The target was a SURP motif domain-containing protein.

Target sequence: MPSIDVIQTPIEDGKLTTEEVPTTKPSIGIIYPPPEVRNIVDKTASFVARNGPEFENRIRQNEVNNPKFNFLQPTDAYHGYYQHKVEEFKQGRGTL

Starting nanobody, numbered sequentially along its chain: QVQLQESGGGLVQAGGSLRLSCVASGRISSYTVFVWFRQAPGKERKFVAAILFDGTSYAESVKGRFTISRDNAKNTVHLQMNSLKPEDTAVYYCHSDDLLESPSYWGKGTQVTVSS

Every structure and change in binding described here was computed, not measured.

## Trial 1: Positions 97 and 99

Scoring of Asp97Thr with Leu99Gln, both in the binder's CDR3, placed predicted binding far below the starting design. Asp97 had formed a salt bridge with target Lys43, and Leu99 had rested against target Ile59 and Phe69. The variant could not be placed reliably on the target. Removing the charge, making a hydrophobic contact polar, or both may have been responsible.

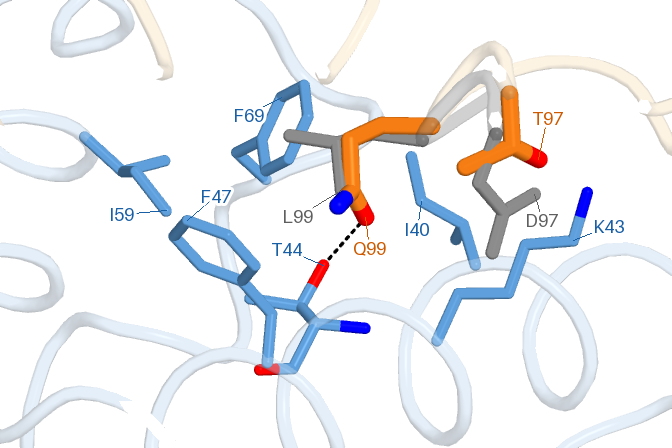
Asp97Thr and Leu99Gln near target Lys43, Ile59 and Phe69, with old side chains gray, new ones orange and target residues blue. Here and below, any dashes link polar atoms that lie close in one sampled model; the discussion ignores those that don't recur across predictions.

## Trial 2: Position 55

For the Gly55Val variant, in CDR2, predicted affinity rose sharply. Glycine had only grazed target Phe55 and Arg58, whereas valine settled against both and against Glu54, all on a target helix. Its small hydrophobic side chain probably filled space that glycine left empty. This variant became the current lead.

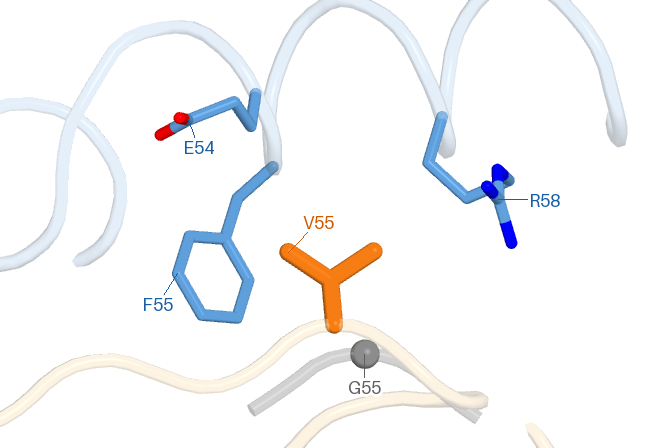
Gly55Val beside target Glu54, Phe55 and Arg58.

## Trial 3: Position 57

Next came Ser57Asp, in CDR2, which was predicted to bind more weakly than the current lead. Serine had hydrogen-bonded to target Asn51 and lain against both Asn51 and Phe55. Aspartate still touched Asn51 and gained a salt bridge with target Arg50, but that apparently did not repay the loss of the hydrogen bond and the aromatic contact.

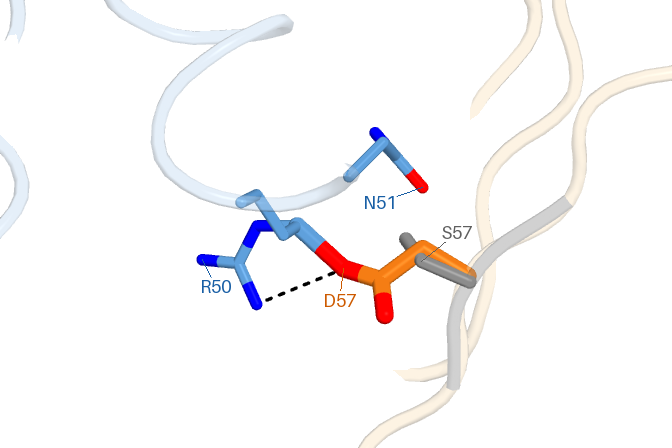
Ser57Asp near target Arg50 and Asn51, with the old binder laid onto the new pose.

## Trial 4: Positions 52 and 57

Modelled binding after Leu52Phe and Ser57Tyr was far weaker. In the current lead, CDR2's Leu52 sat against a hydrophobic patch of target Phe47, Phe55 and Ile59, while Ser57 bonded to target Asn51. The larger rings may have crowded this surface, but no trustworthy arrangement emerged to confirm that.

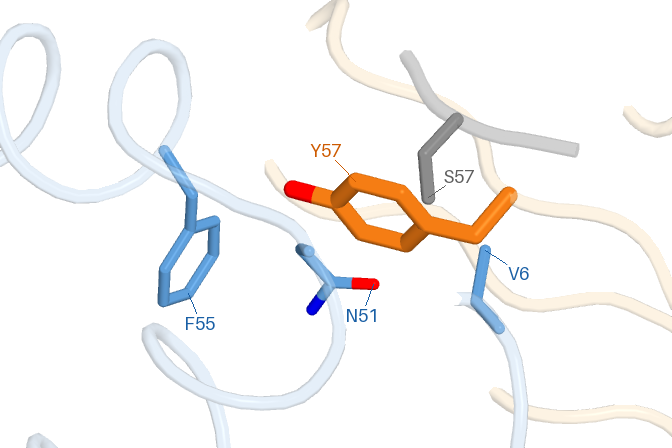
Ser57Tyr with target Val6, Asn51 and Phe55.

## Trial 5: Positions 54 and 56

Asp54Gln and Thr56Tyr were tried in CDR2, and binding dropped steeply in the model. Asp54 had made a salt bridge with target Arg58, and Thr56 had brushed target Phe55. Neither replacement held a consistent contact, and the binder shifted on the target. Losing the charge pair was a plausible cause, though the substitutions were not separated.

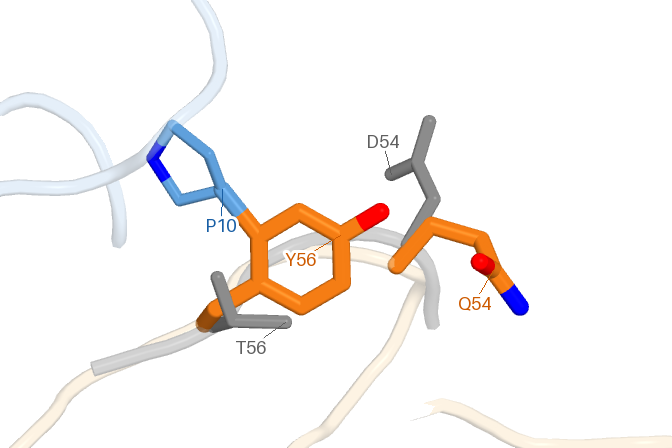
Asp54Gln and Thr56Tyr with target Pro10, the old binder overlaid on the new pose.

## Trial 6: Positions 53 and 57

The Phe53Gln and Ser57Gly substitutions, in CDR2, reduced predicted affinity. Position 53 exchanged packing against target Arg58 and Ile59 for a hydrogen bond to target Asn62. Glycine gave up serine's bond to target Asn51 and only skimmed the surface. New packing of binder Asp97 and Leu99 against target Lys43 evidently did not compensate.

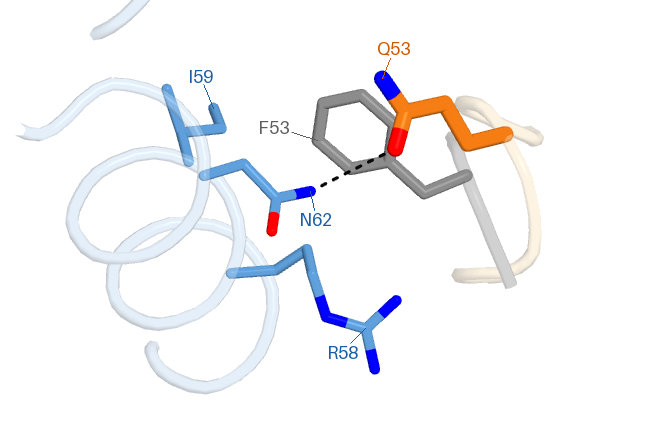
Phe53Gln beside target Arg58, Ile59 and Asn62.

## Trial 7: Position 53

Scoring of Phe53Gln alone put its predicted binding below the current lead. Again, a hydrogen bond to target Asn62 replaced the ring's contacts with target Arg58 and Ile59. So this substitution was costly by itself, suggesting that a broad aromatic face suited this helical surface better than a flexible amide.

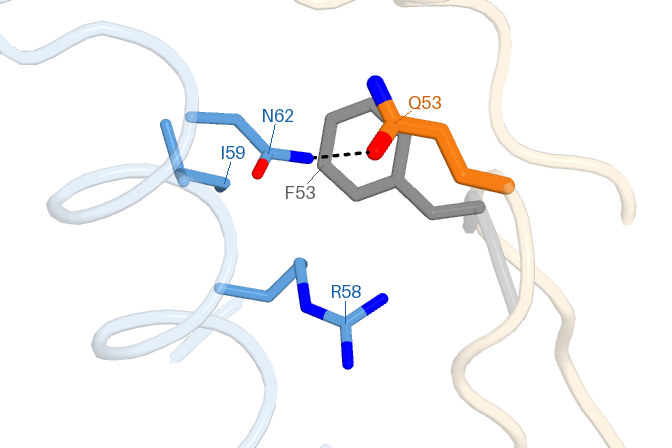
Phe53Gln with target Arg58, Ile59 and Asn62.

## Trial 8: Position 99

For the Leu99Ile variant, computed affinity fell far below the current lead's. Isoleucine kept leucine's contact with target Phe69 and also reached target Phe47, but binder Leu100 came away from target Lys68. Isoleucine branches closer to the backbone, which may have disturbed CDR3. Shape seemed to matter even between similarly hydrophobic residues.

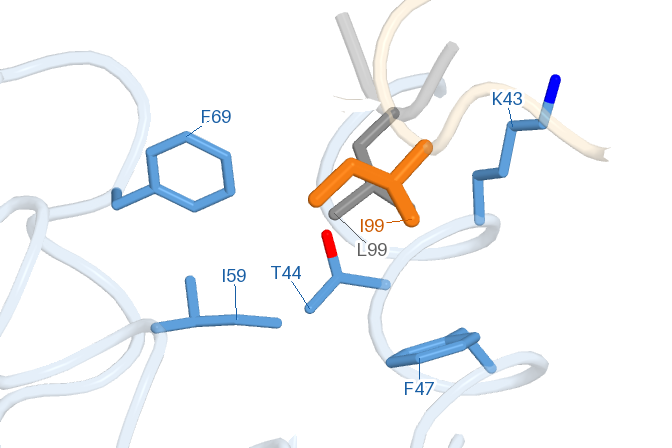
Leu99Ile near target Phe47, Ile59 and Phe69.

## Trial 9: Positions 53 and 55

Set against the current lead, Phe53Ser with Val55Gly was predicted to bind much more weakly. Serine found no lasting contact where the ring had covered target Arg58 and Ile59. Glycine surrendered valine's close fit against target Glu54, Phe55 and Arg58, and the binder moved. Together they probably stripped too much packing surface from CDR2.

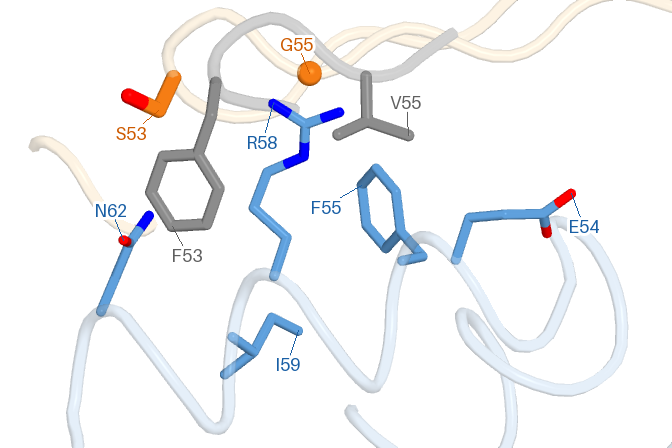
Phe53Ser and Val55Gly near target Glu54, Phe55, Arg58 and Ile59.

## Trial 10: Positions 52 and 54

Expected binding after Leu52Phe and Asp54Ser was much weaker. Phenylalanine retained target Phe55 and Ile59 but missed target Phe47, while serine offered target Arg58 a hydrogen bond in place of a salt bridge. Binder Phe53 also lost target Ile59. Poorer hydrophobic fit and the missing charge could each have contributed.

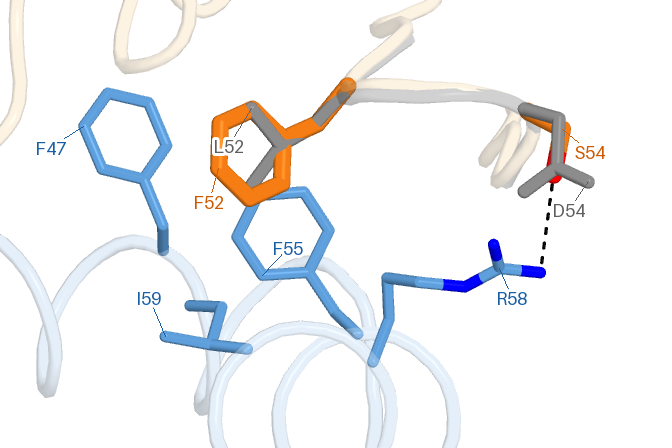
Leu52Phe and Asp54Ser with target Phe47, Phe55, Arg58 and Ile59.

## Trial 11: Position 57

Ser57Tyr was tried alone, and modelled binding dropped sharply. Tyrosine still lay against target Asn51 and Phe55, but the hydrogen bond to Asn51 disappeared, as did contact between the binder's framework Phe47 and target Arg50. Tyrosine's hydroxyl presumably sat too far from the backbone to stand in for serine's.

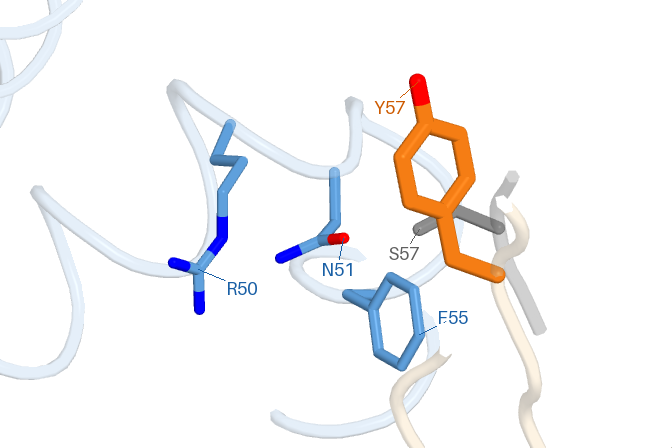
Ser57Tyr beside target Arg50, Asn51 and Phe55.

## Trial 12: Positions 51 and 55

The Ile51Trp and Val55Gly substitutions lowered predicted affinity. CDR2's Ile51 had only grazed target Phe55, and tryptophan made no stable contact. Valine's packing was gone, along with the salt bridge from binder Asp54 to target Arg58. Bulk at position 51 apparently could not replace a side chain facing the helix.

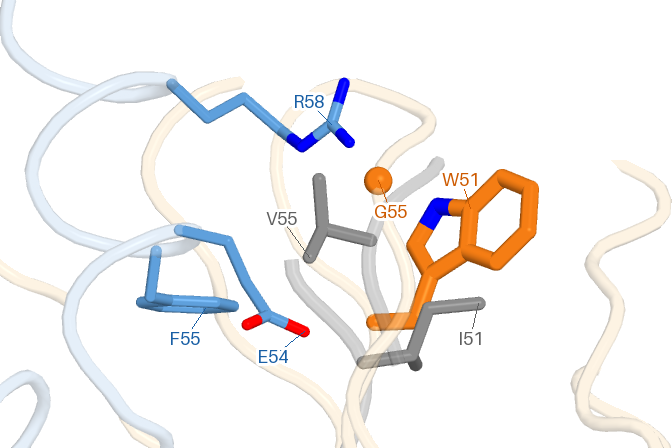
Ile51Trp and Val55Gly near target Glu54, Phe55 and Arg58.

## Trial 13: Position 57

Scoring of Ser57Val placed it far below the current lead in predicted binding. Valine preserved the packing against target Asn51 and Phe55, but its side chain could not hydrogen-bond. With even a small replacement faring poorly, the bond to Asn51 looked more important than size alone.

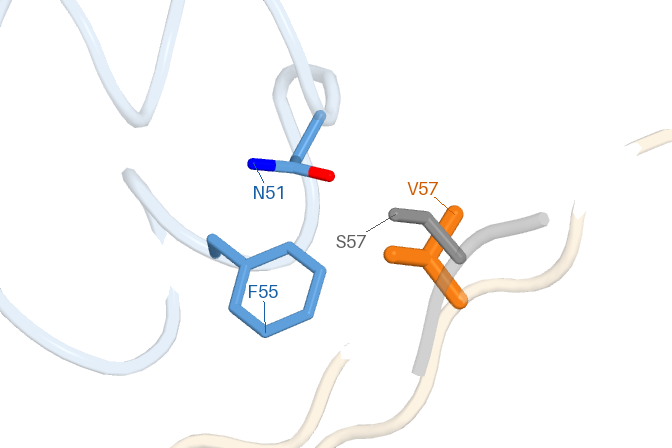
Ser57Val with target Asn51 and Phe55.

## Trial 14: Positions 31 and 100

For the variant with Tyr31Phe in CDR1 and Leu100Thr in CDR3, predicted affinity rose. Phenylalanine stayed against target Glu63 and Phe69 but lacked tyrosine's hydrogen bonds to target Glu63 and Asn66. Threonine kept leucine's contacts with target Ile40, Lys68 and Phe69, while binder Phe47 lost target Arg50. These contacts did not explain the gain, and neither substitution was tested alone. Both were carried into the current lead.

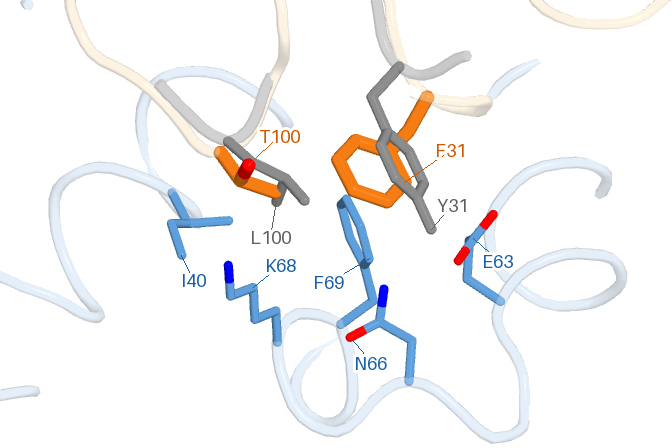
Tyr31Phe and Leu100Thr among target Ile40, Glu63, Asn66, Lys68 and Phe69.

## Trial 15: Positions 30 and 53

Then came Ser30Tyr with Phe53Ser, predicted to bind far more weakly than the current lead. In CDR1, tyrosine maintained serine's hydrogen bond to target Glu63 and added packing there and on Asn62. Binder Phe47 also regained target Arg50. However, Ser53 merely brushed target Arg58, where phenylalanine had covered Arg58, Ile59 and Asn62, and binder Thr100 lost target Ile40. The result was consistent with a need for a ring at position 53.

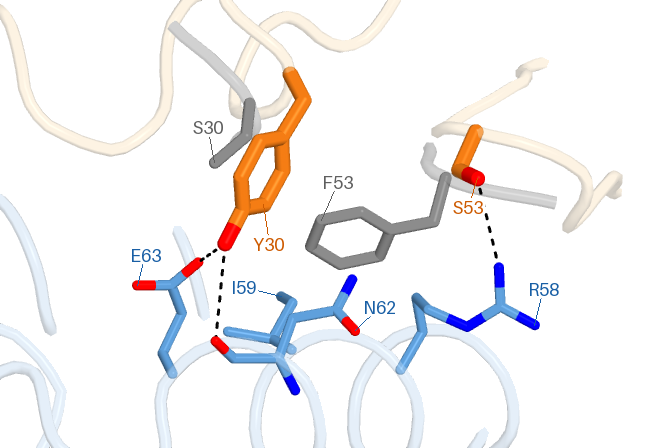
Ser30Tyr and Phe53Ser near target Arg58, Ile59, Asn62 and Glu63.

## Trial 16: Positions 55 and 57

Computed binding after Val55Leu and Ser57Arg was about the same. Leucine met target Glu54, Phe55 and Arg58 as valine had. Arginine reproduced serine's packing and its hydrogen bond to target Asn51, suggesting that a long, flexible residue could be tolerated if that bond survived. The current lead kept Val55 and Ser57.

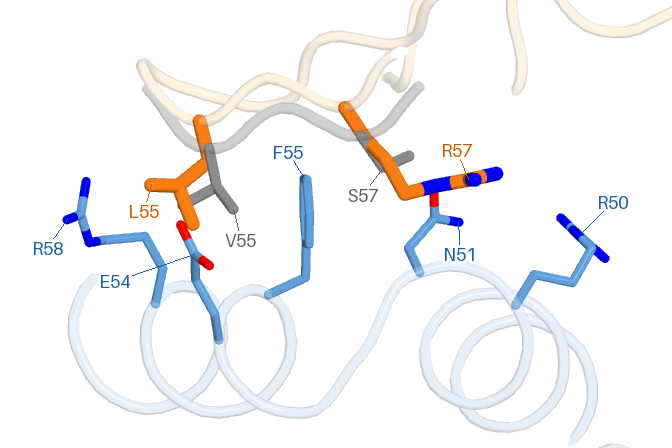
Val55Leu and Ser57Arg beside target Asn51, Glu54, Phe55 and Arg58.

## Trial 17: Position 33

Val33Leu was tried in CDR1, and binding dropped heavily in the model. Valine had touched target Phe47, and leucine reached target Phe55 as well. Yet binder Ser57 lost its bond to target Asn51, and binder Thr100 left target Ile40 and Lys68. The longer side chain may have wedged the surfaces apart.

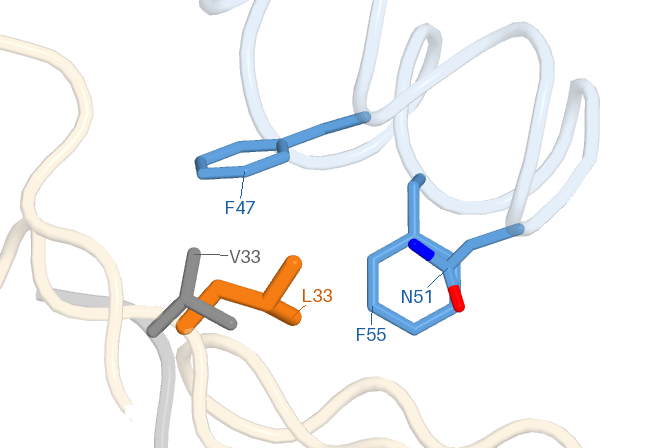
Val33Leu with target Phe47, Asn51 and Phe55.

## Trial 18: Positions 52 and 54

The Leu52Pro and Asp54Pro substitutions greatly reduced expected affinity. They removed the leucine that met target Phe47, Phe55 and Ile59, and the charge that paired with target Arg58. Proline's constrained backbone may also have distorted CDR2, although there was no reliable complex to inspect.

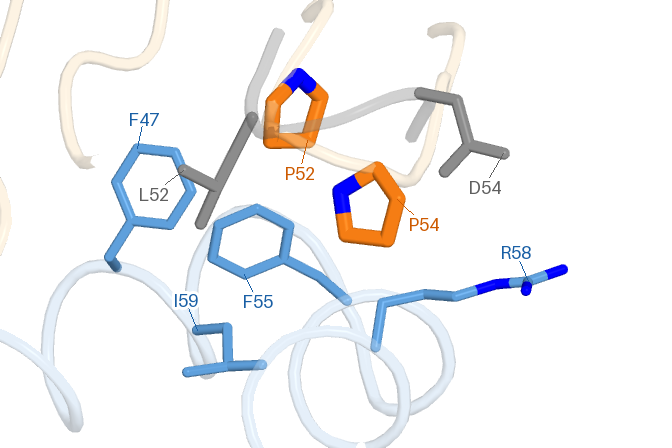
Leu52Pro and Asp54Pro near target Phe47, Phe55, Arg58 and Ile59.

## Trial 19: Positions 53 and 102

Scoring of Phe53Tyr with Ser102Pro placed predicted binding above the current lead. Tyrosine preserved the ring's contacts with target Arg58, Ile59 and Asn62 and added a hydrogen bond to target Glu63. In CDR3, Ser102 had lightly touched target Asn39 and Lys43; proline grazed only Lys43, against which binder Asp97 and Leu99 now packed. The new bond, a stiffer loop, or both may have helped. Both substitutions were kept.

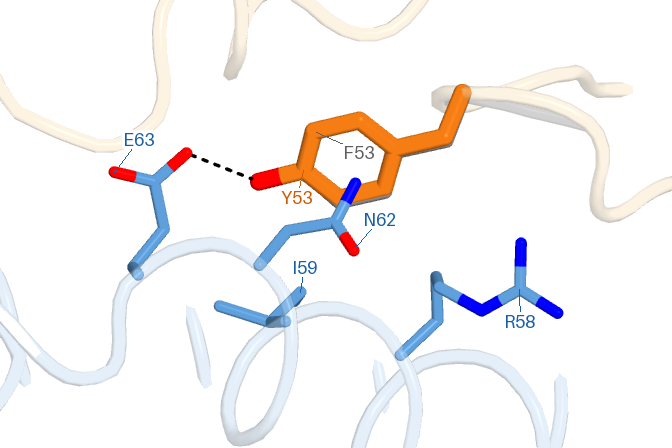
Phe53Tyr beside target Arg58, Ile59, Asn62 and Glu63.

## What the predictions favored

The best design carried Tyr31Phe, Phe53Tyr, Gly55Val, Leu100Thr and Ser102Pro. It was predicted to bind far better than the starting nanobody, with a confidently modelled interface.

Final sequence: QVQLQESGGGLVQAGGSLRLSCVASGRISSFTVFVWFRQAPGKERKFVAAILYDVTSYAESVKGRFTISRDNAKNTVHLQMNSLKPEDTAVYYCHSDDLTEPPSYWGKGTQVTVSS

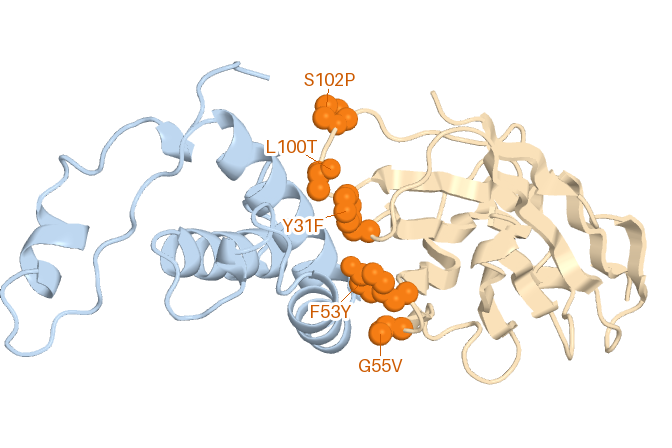
The whole final complex, with the target pale blue, the binder pale orange and side chains that differ from the start as orange spheres.

In CDR2, the predictions favored close hydrophobic packing on the target's helical surface: leucine at 52 against target Phe47, Phe55 and Ile59, an aromatic ring at 53 across target Arg58, Ile59 and Asn62, and an aliphatic side chain at 55. Valine there gave the only gain traceable to a single substitution. Alongside these, they favored aspartate at 54 for target Arg58 and a hydrogen-bonding partner at 57 for target Asn51.

In CDR1, the preferred design had Ser30 bonded to target Glu63, a ring at 31 against target Glu63 and Phe69, and compact Val33 on target Phe47. In CDR3, it held target Lys43 through the charge of Asp97 and the backbones of Asp98 and Glu101, while Leu99 and Thr100 met Phe69 in a target loop.

The predictions disfavored glycine at 55, polar non-aromatic residues at 53, replacements at 57 that lost the hydrogen bond, and even the modest moves to leucine at 33 or isoleucine at 99. Replacing binder Leu52, Asp54 or Asp97 also fared badly, though only paired substitutions tested those positions. Overall, added contacts tended to improve predicted binding when the existing packing and polar partners stayed in place.